The target is the plasmid replication, integration and excision activator from Actinomycetes.

Target sequence: MAIQGPIPVTYAMVFPHGCYVVGEVEPVKDFDASAGGRFVQARDKQTGELVWQVAVMDGDPTLKPAQKTVAVKILAPVQPVPPQPMPGLPFTPVEFDGVSITPYVNAAGRLAYSIKVREMHAPRQNAQPVQTASSKASAGRDAA

Starting antibody Fv, numbered sequentially along each chain: VH: EVQLVQSGAEVKKPGASVKVSCKASGYYIYMFVHYWVRQAPGQGLEWIGEIYQEEGKQNFNEKFKSRATLTVDTSTSTAYLELSSLRSEDTAVYYCARDSEEPYWGQGTLVTVSS VL: DIQMTQSPSSLSASVGDRVTITCKASQNIDGELAWFQQKPGKAPKGLIYSASSLESGVPSRFSGSGSGTDFTLTISSLQPEDFATYYCQQEYSKQPTFGQGTKVEIK

Predicted starting complex, target first:
Amino acid sequence: MAIQGPIPVTYAMVFPHGCYVVGEVEPVKDFDASAGGRFVQARDKQTGELVWQVAVMDGDPTLKPAQKTVAVKILAPVQPVPPQPMPGLPFTPVEFDGVSITPYVNAAGRLAYSIKVREMHAPRQNAQPVQTASSKASAGRDAA
Amino acid sequence: EVQLVQSGAEVKKPGASVKVSCKASGYYIYMFVHYWVRQAPGQGLEWIGEIYQEEGKQNFNEKFKSRATLTVDTSTSTAYLELSSLRSEDTAVYYCARDSEEPYWGQGTLVTVSS
Amino acid sequence: DIQMTQSPSSLSASVGDRVTITCKASQNIDGELAWFQQKPGKAPKGLIYSASSLESGVPSRFSGSGSGTDFTLTISSLQPEDFATYYCQQEYSKQPTFGQGTKVEIK
Repeated sequence: MAIQGPIPVTYAMVFPHGCYVVGEVEPVKDFDASAGGRFVQARDKQTGELVWQVAVMDGDPTLKPAQKTVAVKILAPVQPVPPQPMPGLPFTPVEFDGVSITPYVNAAGRLAYSIKVREMHAPRQNAQPVQTASSKASAGRDAA
Repeated sequence: EVQLVQSGAEVKKPGASVKVSCKASGYYIYMFVHYWVRQAPGQGLEWIGEIYQEEGKQNFNEKFKSRATLTVDTSTSTAYLELSSLRSEDTAVYYCARDSEEPYWGQGTLVTVSS
Repeated sequence: DIQMTQSPSSLSASVGDRVTITCKASQNIDGELAWFQQKPGKAPKGLIYSASSLESGVPSRFSGSGSGTDFTLTISSLQPEDFATYYCQQEYSKQPTFGQGTKVEIK
């Protein structure tokens, strides 16, 4: 068995209890290529696509508070747009397509997983891709 | 919604260390670069360093590199600056900030170093 | 280190005045310059990034210009809330540095 690079998985394998958006979709900064305030957005090393990120809260009720929030990286040519919030609810459930994970050892010496996805959309049978964020204004600092 | 709340004022003697905390709320601290700036009384701003917890990367002003330690505790949503071998010149207000298009700043922590 | 020199170190002005503050870099920093406002007892607040781009929520009376080594912050019509100290910062290198500040006082 030769596992090379990210491991394709299903959404349900990562989020069997679902998840909810808890922030804005932000571009990922390429820390090494960015100097001072000059912002260079990271690109995925394997696909070359721009990398975005969003924080989600894991729907698993057994997780400790520190374990509930997870960063999800989205590979897309334009900024992904989350689904609209559900009327009258304080949270936005989401699902992801094209999910892969990369195991690594974090700074505390423990196993962790980087989560990458290709699309974000509302929960549904036979999910459809979420519209990309070409019309969404980001408040981030532009260090072009 | 985004807030950075820093620990209270500290008085230290020369040669001691200080650890300033910066508690983040309204966002996931792990995903963002945080940096520290200080301001001596009546003086301008001085950049100390930055930490990107998700990538395990840090960058320091060479002036502080041997004495400064930056950490992030994701479980408590808190960033820390520790400065060792304190001198009277280290008396300043220390600010944490989240790096973004519009930076969010903590309220500042006065550290006084006196004999 | 890239040194940033602001002029003047202080100035007095009246409400409605046009205020100009300059910042000179010790070497070329292209357009990688930010301007910050700081009021007494408060953390700095970003005004301008990339020499001329306004931060979100910053009034249009603030403007920035310049490239290379010479940069200018202009307040077209000074308001009571603009009395503060202003700092430039180069964002060109991995070692960001600030100017020494320009205090804008009420005349």

All structures and binding effects here are computed, and none has been measured.

## Step 1

Q: Is VH E55Q/VL Y92K predicted to damage the interface?

A: No, binding likely holds, and the starting Fv remains the working design. In CDR-H2, neutral Q55 gives up a salt bridge to target K73 and only grazes target K29 and F31. In CDR-L3, position 92 stays peripheral, near target A35. The lost bridge seems dispensable.

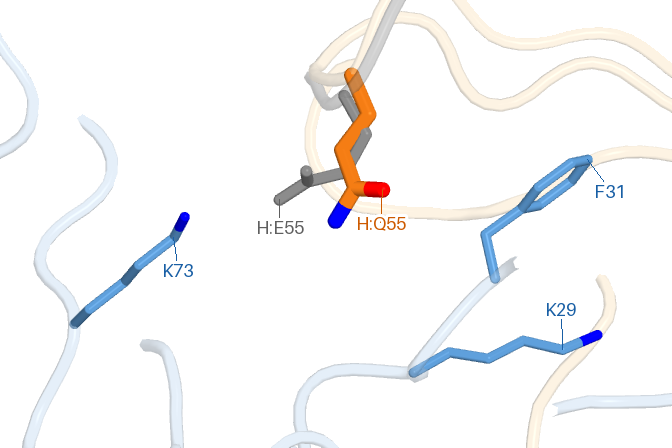
VH E55Q near target K29, F31 and K73, with the old side chain gray, the new one orange and target residues blue. Dashes in these pictures mark polar contacts in a single prediction; the discussion ignores those that don't recur across predictions.

## Step 2

Q: With VH M31K/VL K94L, is predicted binding tightened or loosened?

A: Greatly loosened, by the look of it, so both swaps are dropped. M31 in CDR-H1 lies across target strand residues Q53, V54, A55 and A71, while K94 in CDR-L3 hydrogen-bonds to the backbone of target F31 and S34. The variant has no reliable placement. Lysine may suit that largely nonpolar patch poorly, and leucine's side chain cannot hydrogen-bond.

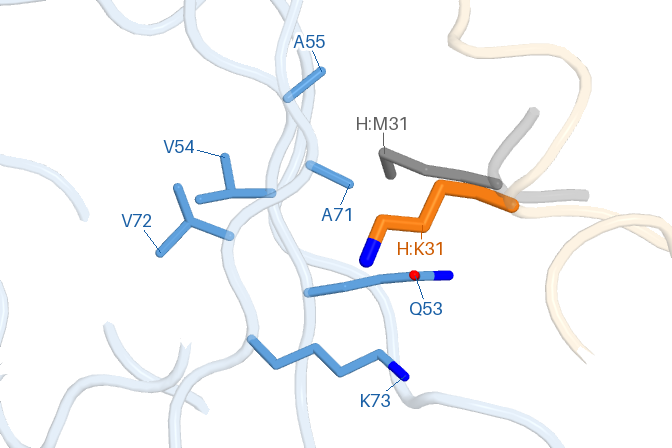
VH M31K, overlaid on the earlier pose, beside target Q53, V54, A55 and A71.

## Step 3

Q: Imagine the working design with VH Y28G/M31Q and VL P96I. How would its predicted affinity compare?

A: Much lower, with no dependable binding position, so nothing is kept. Glycine removes a CDR-H1 ring that covers target A55 and T69 to A71, glutamine makes position 31 polar, and isoleucine adds bulk where CDR-L3 meets target G36. Any of these could be responsible.

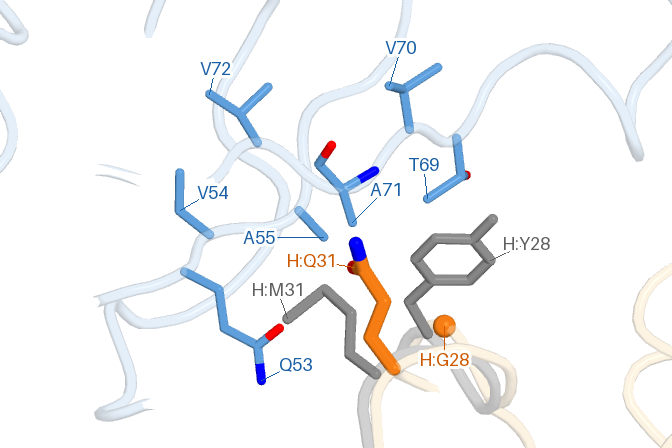
VH Y28G/M31Q, overlaid on the earlier pose, with target Q53, A55, T69 and A71.

## Step 4

Q: What is the predicted binding consequence of VH S100G/VL E32K?

A: None, and the working design stands. S100 in CDR-H3 only brushes target R141, whereas E32 in CDR-L1 forms a salt bridge with target R38. Neither replacement keeps a steady contact. Since even charge reversal is tolerated, this bridge probably contributes little.

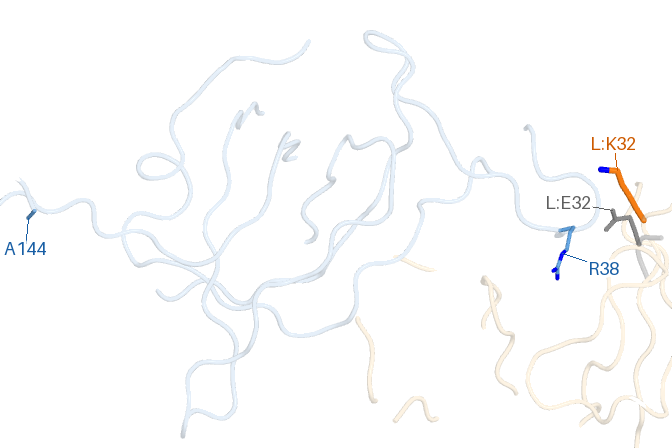
VL E32K with target R38 and A144.

## Step 5

Q: What is the expected effect of VH Q53Y/D99G and VL E91Q on affinity?

A: Predicted affinity increases, and this becomes the working design. Y53 in CDR-H2 reaches target A107, where glutamine had no lasting contact. G99 in CDR-H3 surrenders a salt bridge to target K29, and Q91 in CDR-L3 extends its contact from target G37 to R38. Elsewhere, VH R98 pairs with target E26, while VH E55 leaves target K73. Added ring contact and fewer acidic groups may improve the fit, but the credit cannot be divided.

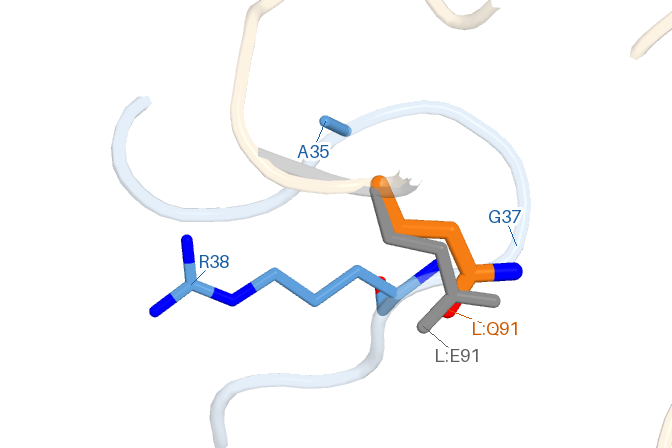
VL E91Q, with the old binder overlaid on the new pose, near target A35, G37 and R38.

## Step 6

Q: Would VH Y30F/G56V be expected to harm binding?

A: Yes, binding likely suffers badly, and the pair is discarded. Y30 in CDR-H1 touches target A71 and hydrogen-bonds to its backbone, while G56 in CDR-H2 has no steady contact. The variant cannot be placed reliably. Phenylalanine lacks the hydroxyl, but valine could instead be straining a turn that needs glycine.

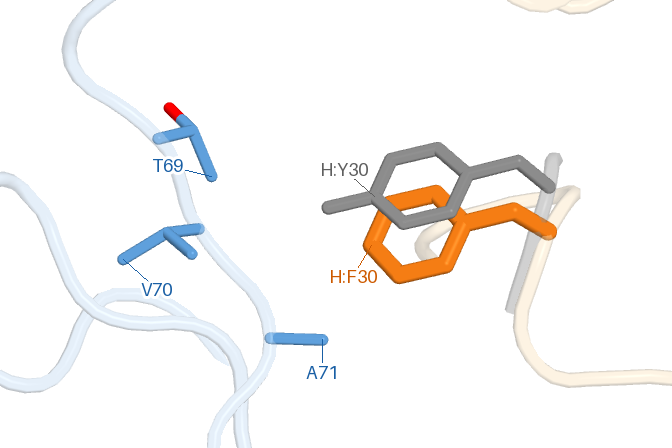
VH Y30F, overlaid on the earlier pose, beside target T69, V70 and A71.

## Step 7

Q: Do VH M31Y/Y53W/S100I tighten or loosen modelled binding?

A: They appear to loosen it sharply and are left behind. All add bulk: at the strand patch around target A55, against target A107, and where S100 skims target F39. Crowding is plausible, but no trustworthy complex emerges to show where.

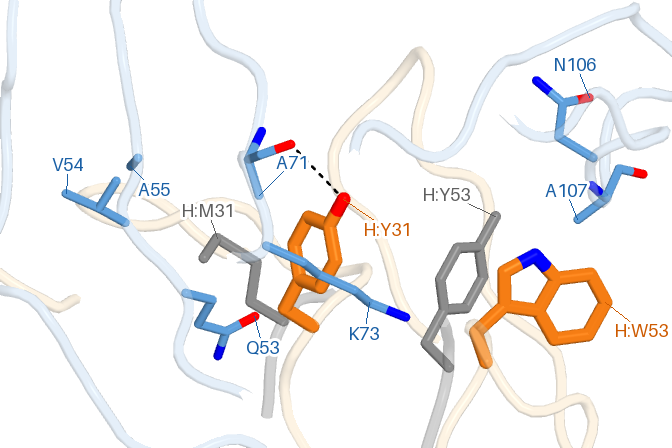
VH M31Y/Y53W with target Q53, A55, A71, N106 and A107.

## Step 8

Q: Suppose only VH E50D/E54D is changed. How does predicted affinity compare?

A: It is far lower, so both CDR-H2 glutamates stay. E50 rests against target F31 in a short helix, and E54 forms a salt bridge with target K73. The variant's position is uncertain. Aspartate keeps the charge but is a carbon shorter, so reach may matter at either site.

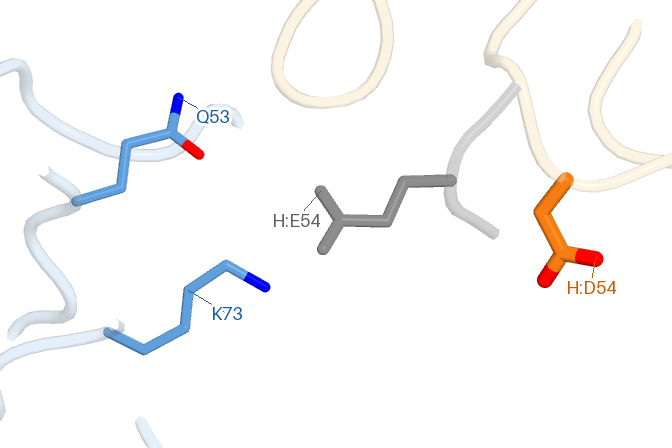
VH E54D, overlaid on the earlier pose, near target Q53 and K73.

## Step 9

Q: Which word sums up the predicted effect of VH Y53H/VL Q91R on binding?

A: Decline, a steep one, and neither swap is kept. No convincing arrangement is found. Histidine offers target A107 a smaller, more polar ring, while arginine puts positive charge where Q91 meets target G37 and R38, possibly repelling the latter.

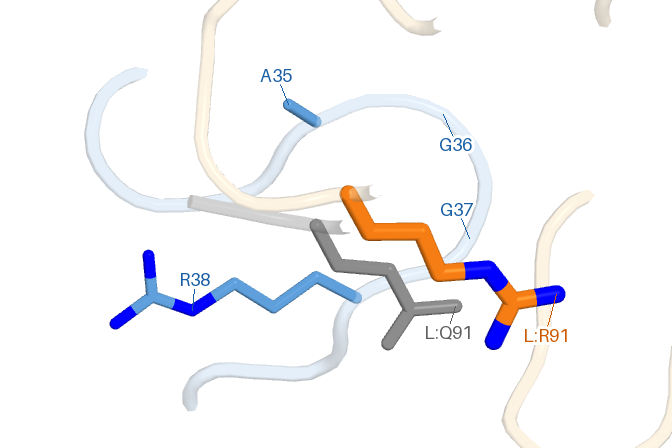
VL Q91R beside target A35, G36, G37 and R38.

## Step 10

Q: How do VH V33A/VL P96G affect computed affinity?

A: It increases, and the working design takes both. A33 in CDR-H1 keeps target F31 but releases K29, and G96 only grazes target G36, which proline pressed against. Target K29 gains a salt bridge from VH E50 and a hydrogen bond from the VH G99 backbone. Framework VH W47 reaches target G37, although VH Y30 leaves target A71. Smaller residues may let this stretch of the target settle deeper.

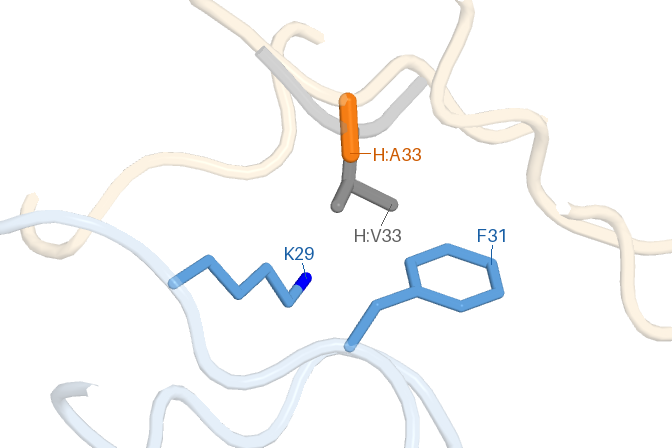
VH V33A with target K29 and F31.

## Step 11

Q: Are VH E50V/S100L and VL E32D predicted to hurt the interface?

A: Yes, binding likely suffers severely, so the working design is unchanged. Valine cannot keep the E50 bridge to target K29, leucine adds bulk near target F39, and aspartate shortens the reach to target R38. Without a reliable complex the cause is open, though step 4 makes the VL swap a weaker suspect.

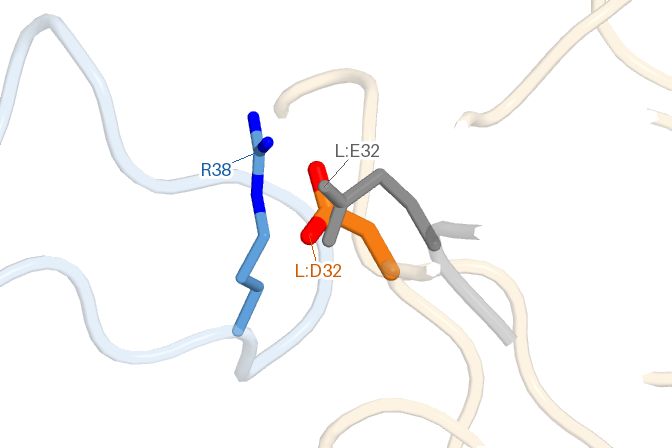
VL E32D, overlaid on the earlier pose, near target R38.

## Step 12

Q: With VH Y30F/VL S93T, is the modelled grip tighter or looser?

A: Tighter, by the look of it, and both swaps are carried forward. Position 30 trades a hydrogen bond to target Y104 for ring contact with target T69 and V70, a plausible fit for nonpolar phenylalanine. T93 in CDR-L3 skims target A35 and G36 just as serine did. The loss in step 6 may therefore reflect VH G56V or the different surroundings then.

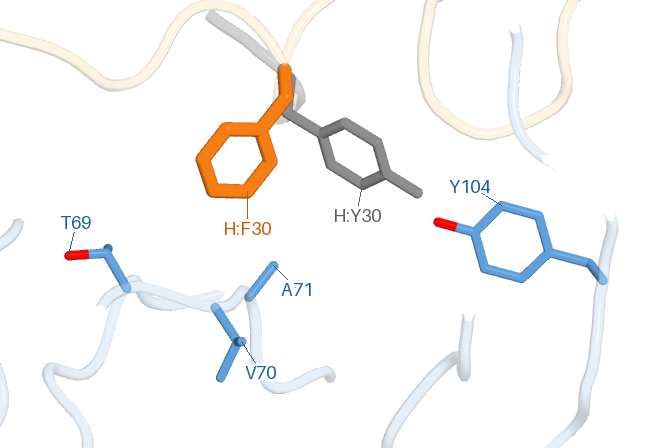
VH Y30F with target T69, V70, A71 and Y104.

## Step 13

Q: Picture the working design with VH Y53Q/VL Q91N. Where does its predicted affinity fall?

A: Lower, so the swaps are set aside. Y53 lies against target N106 and A107, with a backbone hydrogen bond to A107, which glutamine merely brushes. N91 keeps target R38 but loses the hydrogen bond to the target G36 backbone, perhaps because it is shorter. VH W47, E54 and G99 also lose their links to target G37, K73 and K29, respectively.

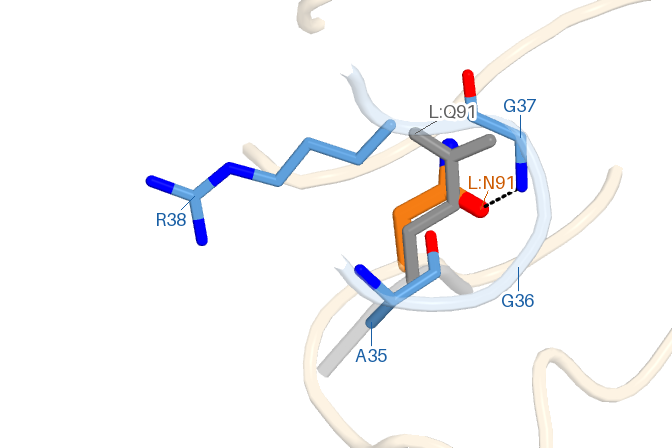
VL Q91N beside target A35, G36, G37 and R38.

## Step 14

Q: What change in binding is expected from VH Y28F/Y53Q?

A: None, and the working design stays. F28 covers target V22, A55 and T69 as tyrosine did, suggesting that the hydroxyl is optional. Q53 again gives up most contact with target N106 and A107, while VH E54 trades target K73 for a hydrogen bond to target Y104. Tolerance of Y53Q here points toward VL Q91N in step 13, without proving it.

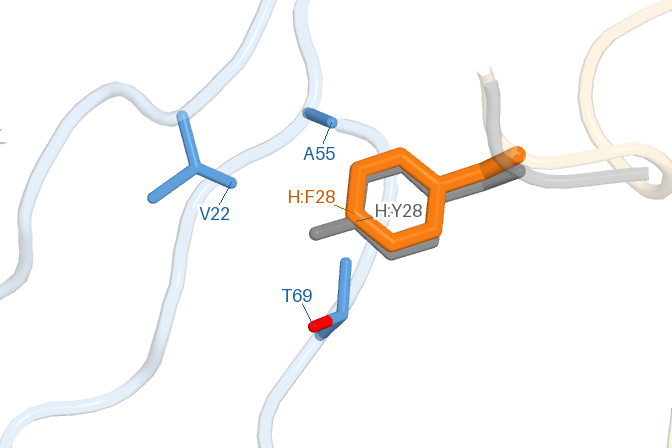
VH Y28F with target V22, A55 and T69.

## Step 15

Q: What do VH F32N/Y35I/E101Q do to predicted affinity?

A: It decreases greatly, and none is adopted. In CDR-H1, N32 and I35 scarcely reach target E26 and G37, which the rings contacted. Q101 in CDR-H3 keeps target F39 but loses P27. VH W47 also leaves target G37, and VL K94 loses its hydrogen bond to target S34. Removing the rings may leave these target loops poorly supported.

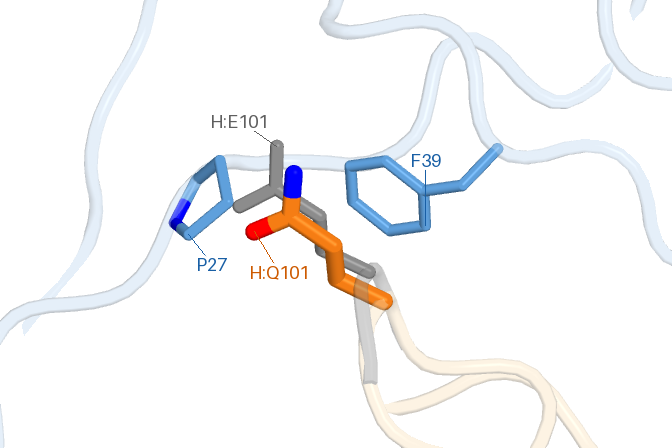
VH E101Q near target P27 and F39.

## Step 16

Q: Should VH F32Y/G99D be expected to weaken the interface?

A: Yes, binding likely suffers heavily, and the working design is retained. Y32 adds a hydrogen bond to target E26, and D99 replaces a backbone hydrogen bond to target K29 with a salt bridge. However, VH M31 loses target A71, VH W47 loses target G37, and VL K94 loses its bond to target S34. The added atoms may displace the target, which would fit glycine's part in step 5.

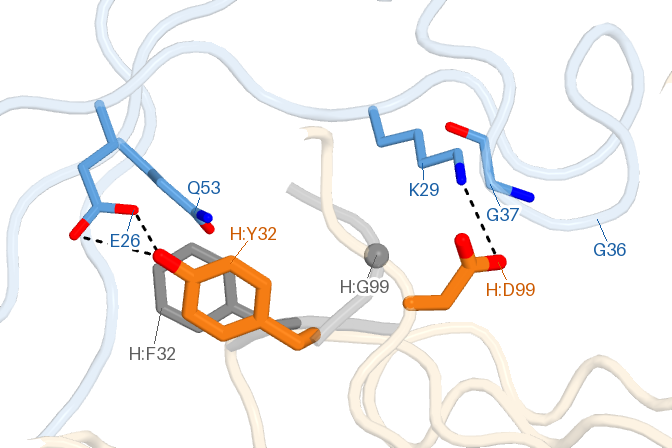
VH F32Y/G99D with target E26, K29, G36 and G37.

## Step 17

Q: Is predicted binding tightened or loosened by VH Y52V/Y53G?

A: Much loosened, it seems, and the swaps are dropped. CDR-H2 loses the rings that meet target F31 and the N106 and A107 region, and no stable placement is found. Since glutamine is tolerated at 53 in step 14, losing Y52 is a reasonable suspect, though glycine could also slacken the loop.

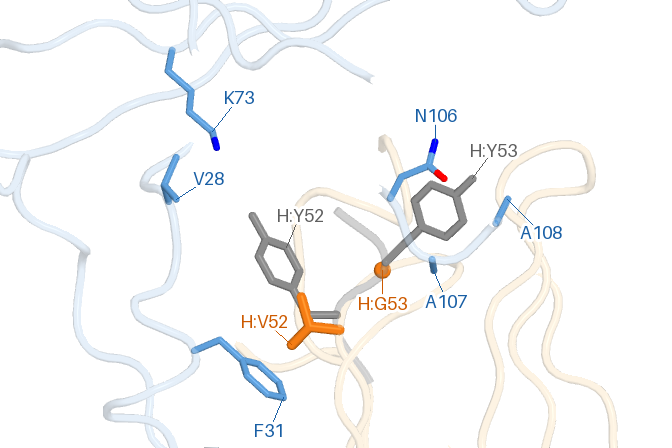
VH Y52V/Y53G, overlaid on the earlier pose, with target F31, N106 and A107.

## What the predictions favor

The best design comes from step 12 and is predicted to bind far better than the start. It carries VH Y30F/V33A/Q53Y/D99G and VL E91Q/S93T/P96G.

Final sequence: VH: EVQLVQSGAEVKKPGASVKVSCKASGYYIFMFAHYWVRQAPGQGLEWIGEIYYEEGKQNFNEKFKSRATLTVDTSTSTAYLELSSLRSEDTAVYYCARGSEEPYWGQGTLVTVSS VL: DIQMTQSPSSLSASVGDRVTITCKASQNIDGELAWFQQKPGKAPKGLIYSASSLESGVPSRFSGSGSGTDFTLTISSLQPEDFATYYCQQQYTKQGTFGQGTKVEIK

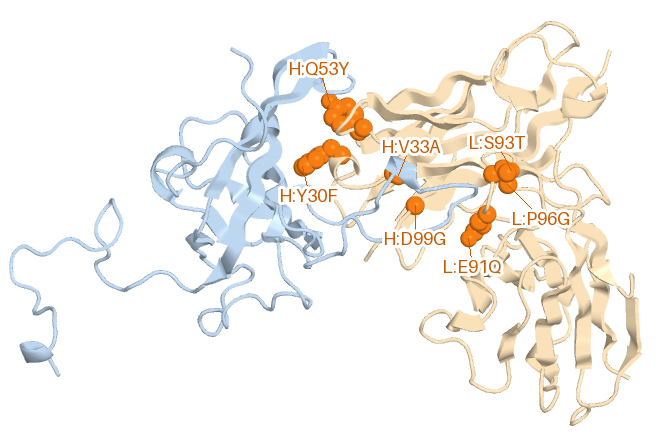
The final complex, with the target pale blue, the binder pale orange and changed side chains as orange spheres.

On the target's strands around A55 and T69 to A71, the predictions favor aromatic rings at VH 28 and 30 and methionine at VH 31. Target F31 is enclosed by VH A33, E50, Y52, K57 and N59, with E50 also long enough to pair with target K29. Rings at VH 32, 35 and 47 support target E26, G36 and G37, while VL Q91 and K94 supply hydrogen bonds to the target's loop backbone.

Small residues are favored at VH 33 and 99 and VL 96. The VH 53 ring and the salt bridges from VH 55 and VL 32 appear more negotiable. Though never tested singly, the changes to avoid are replacing VH M31, shortening VH E50 or VL Q91, stripping the central rings, and enlarging VH 56, 99 or 100. An added salt bridge is not expected to help if it costs the surrounding fit.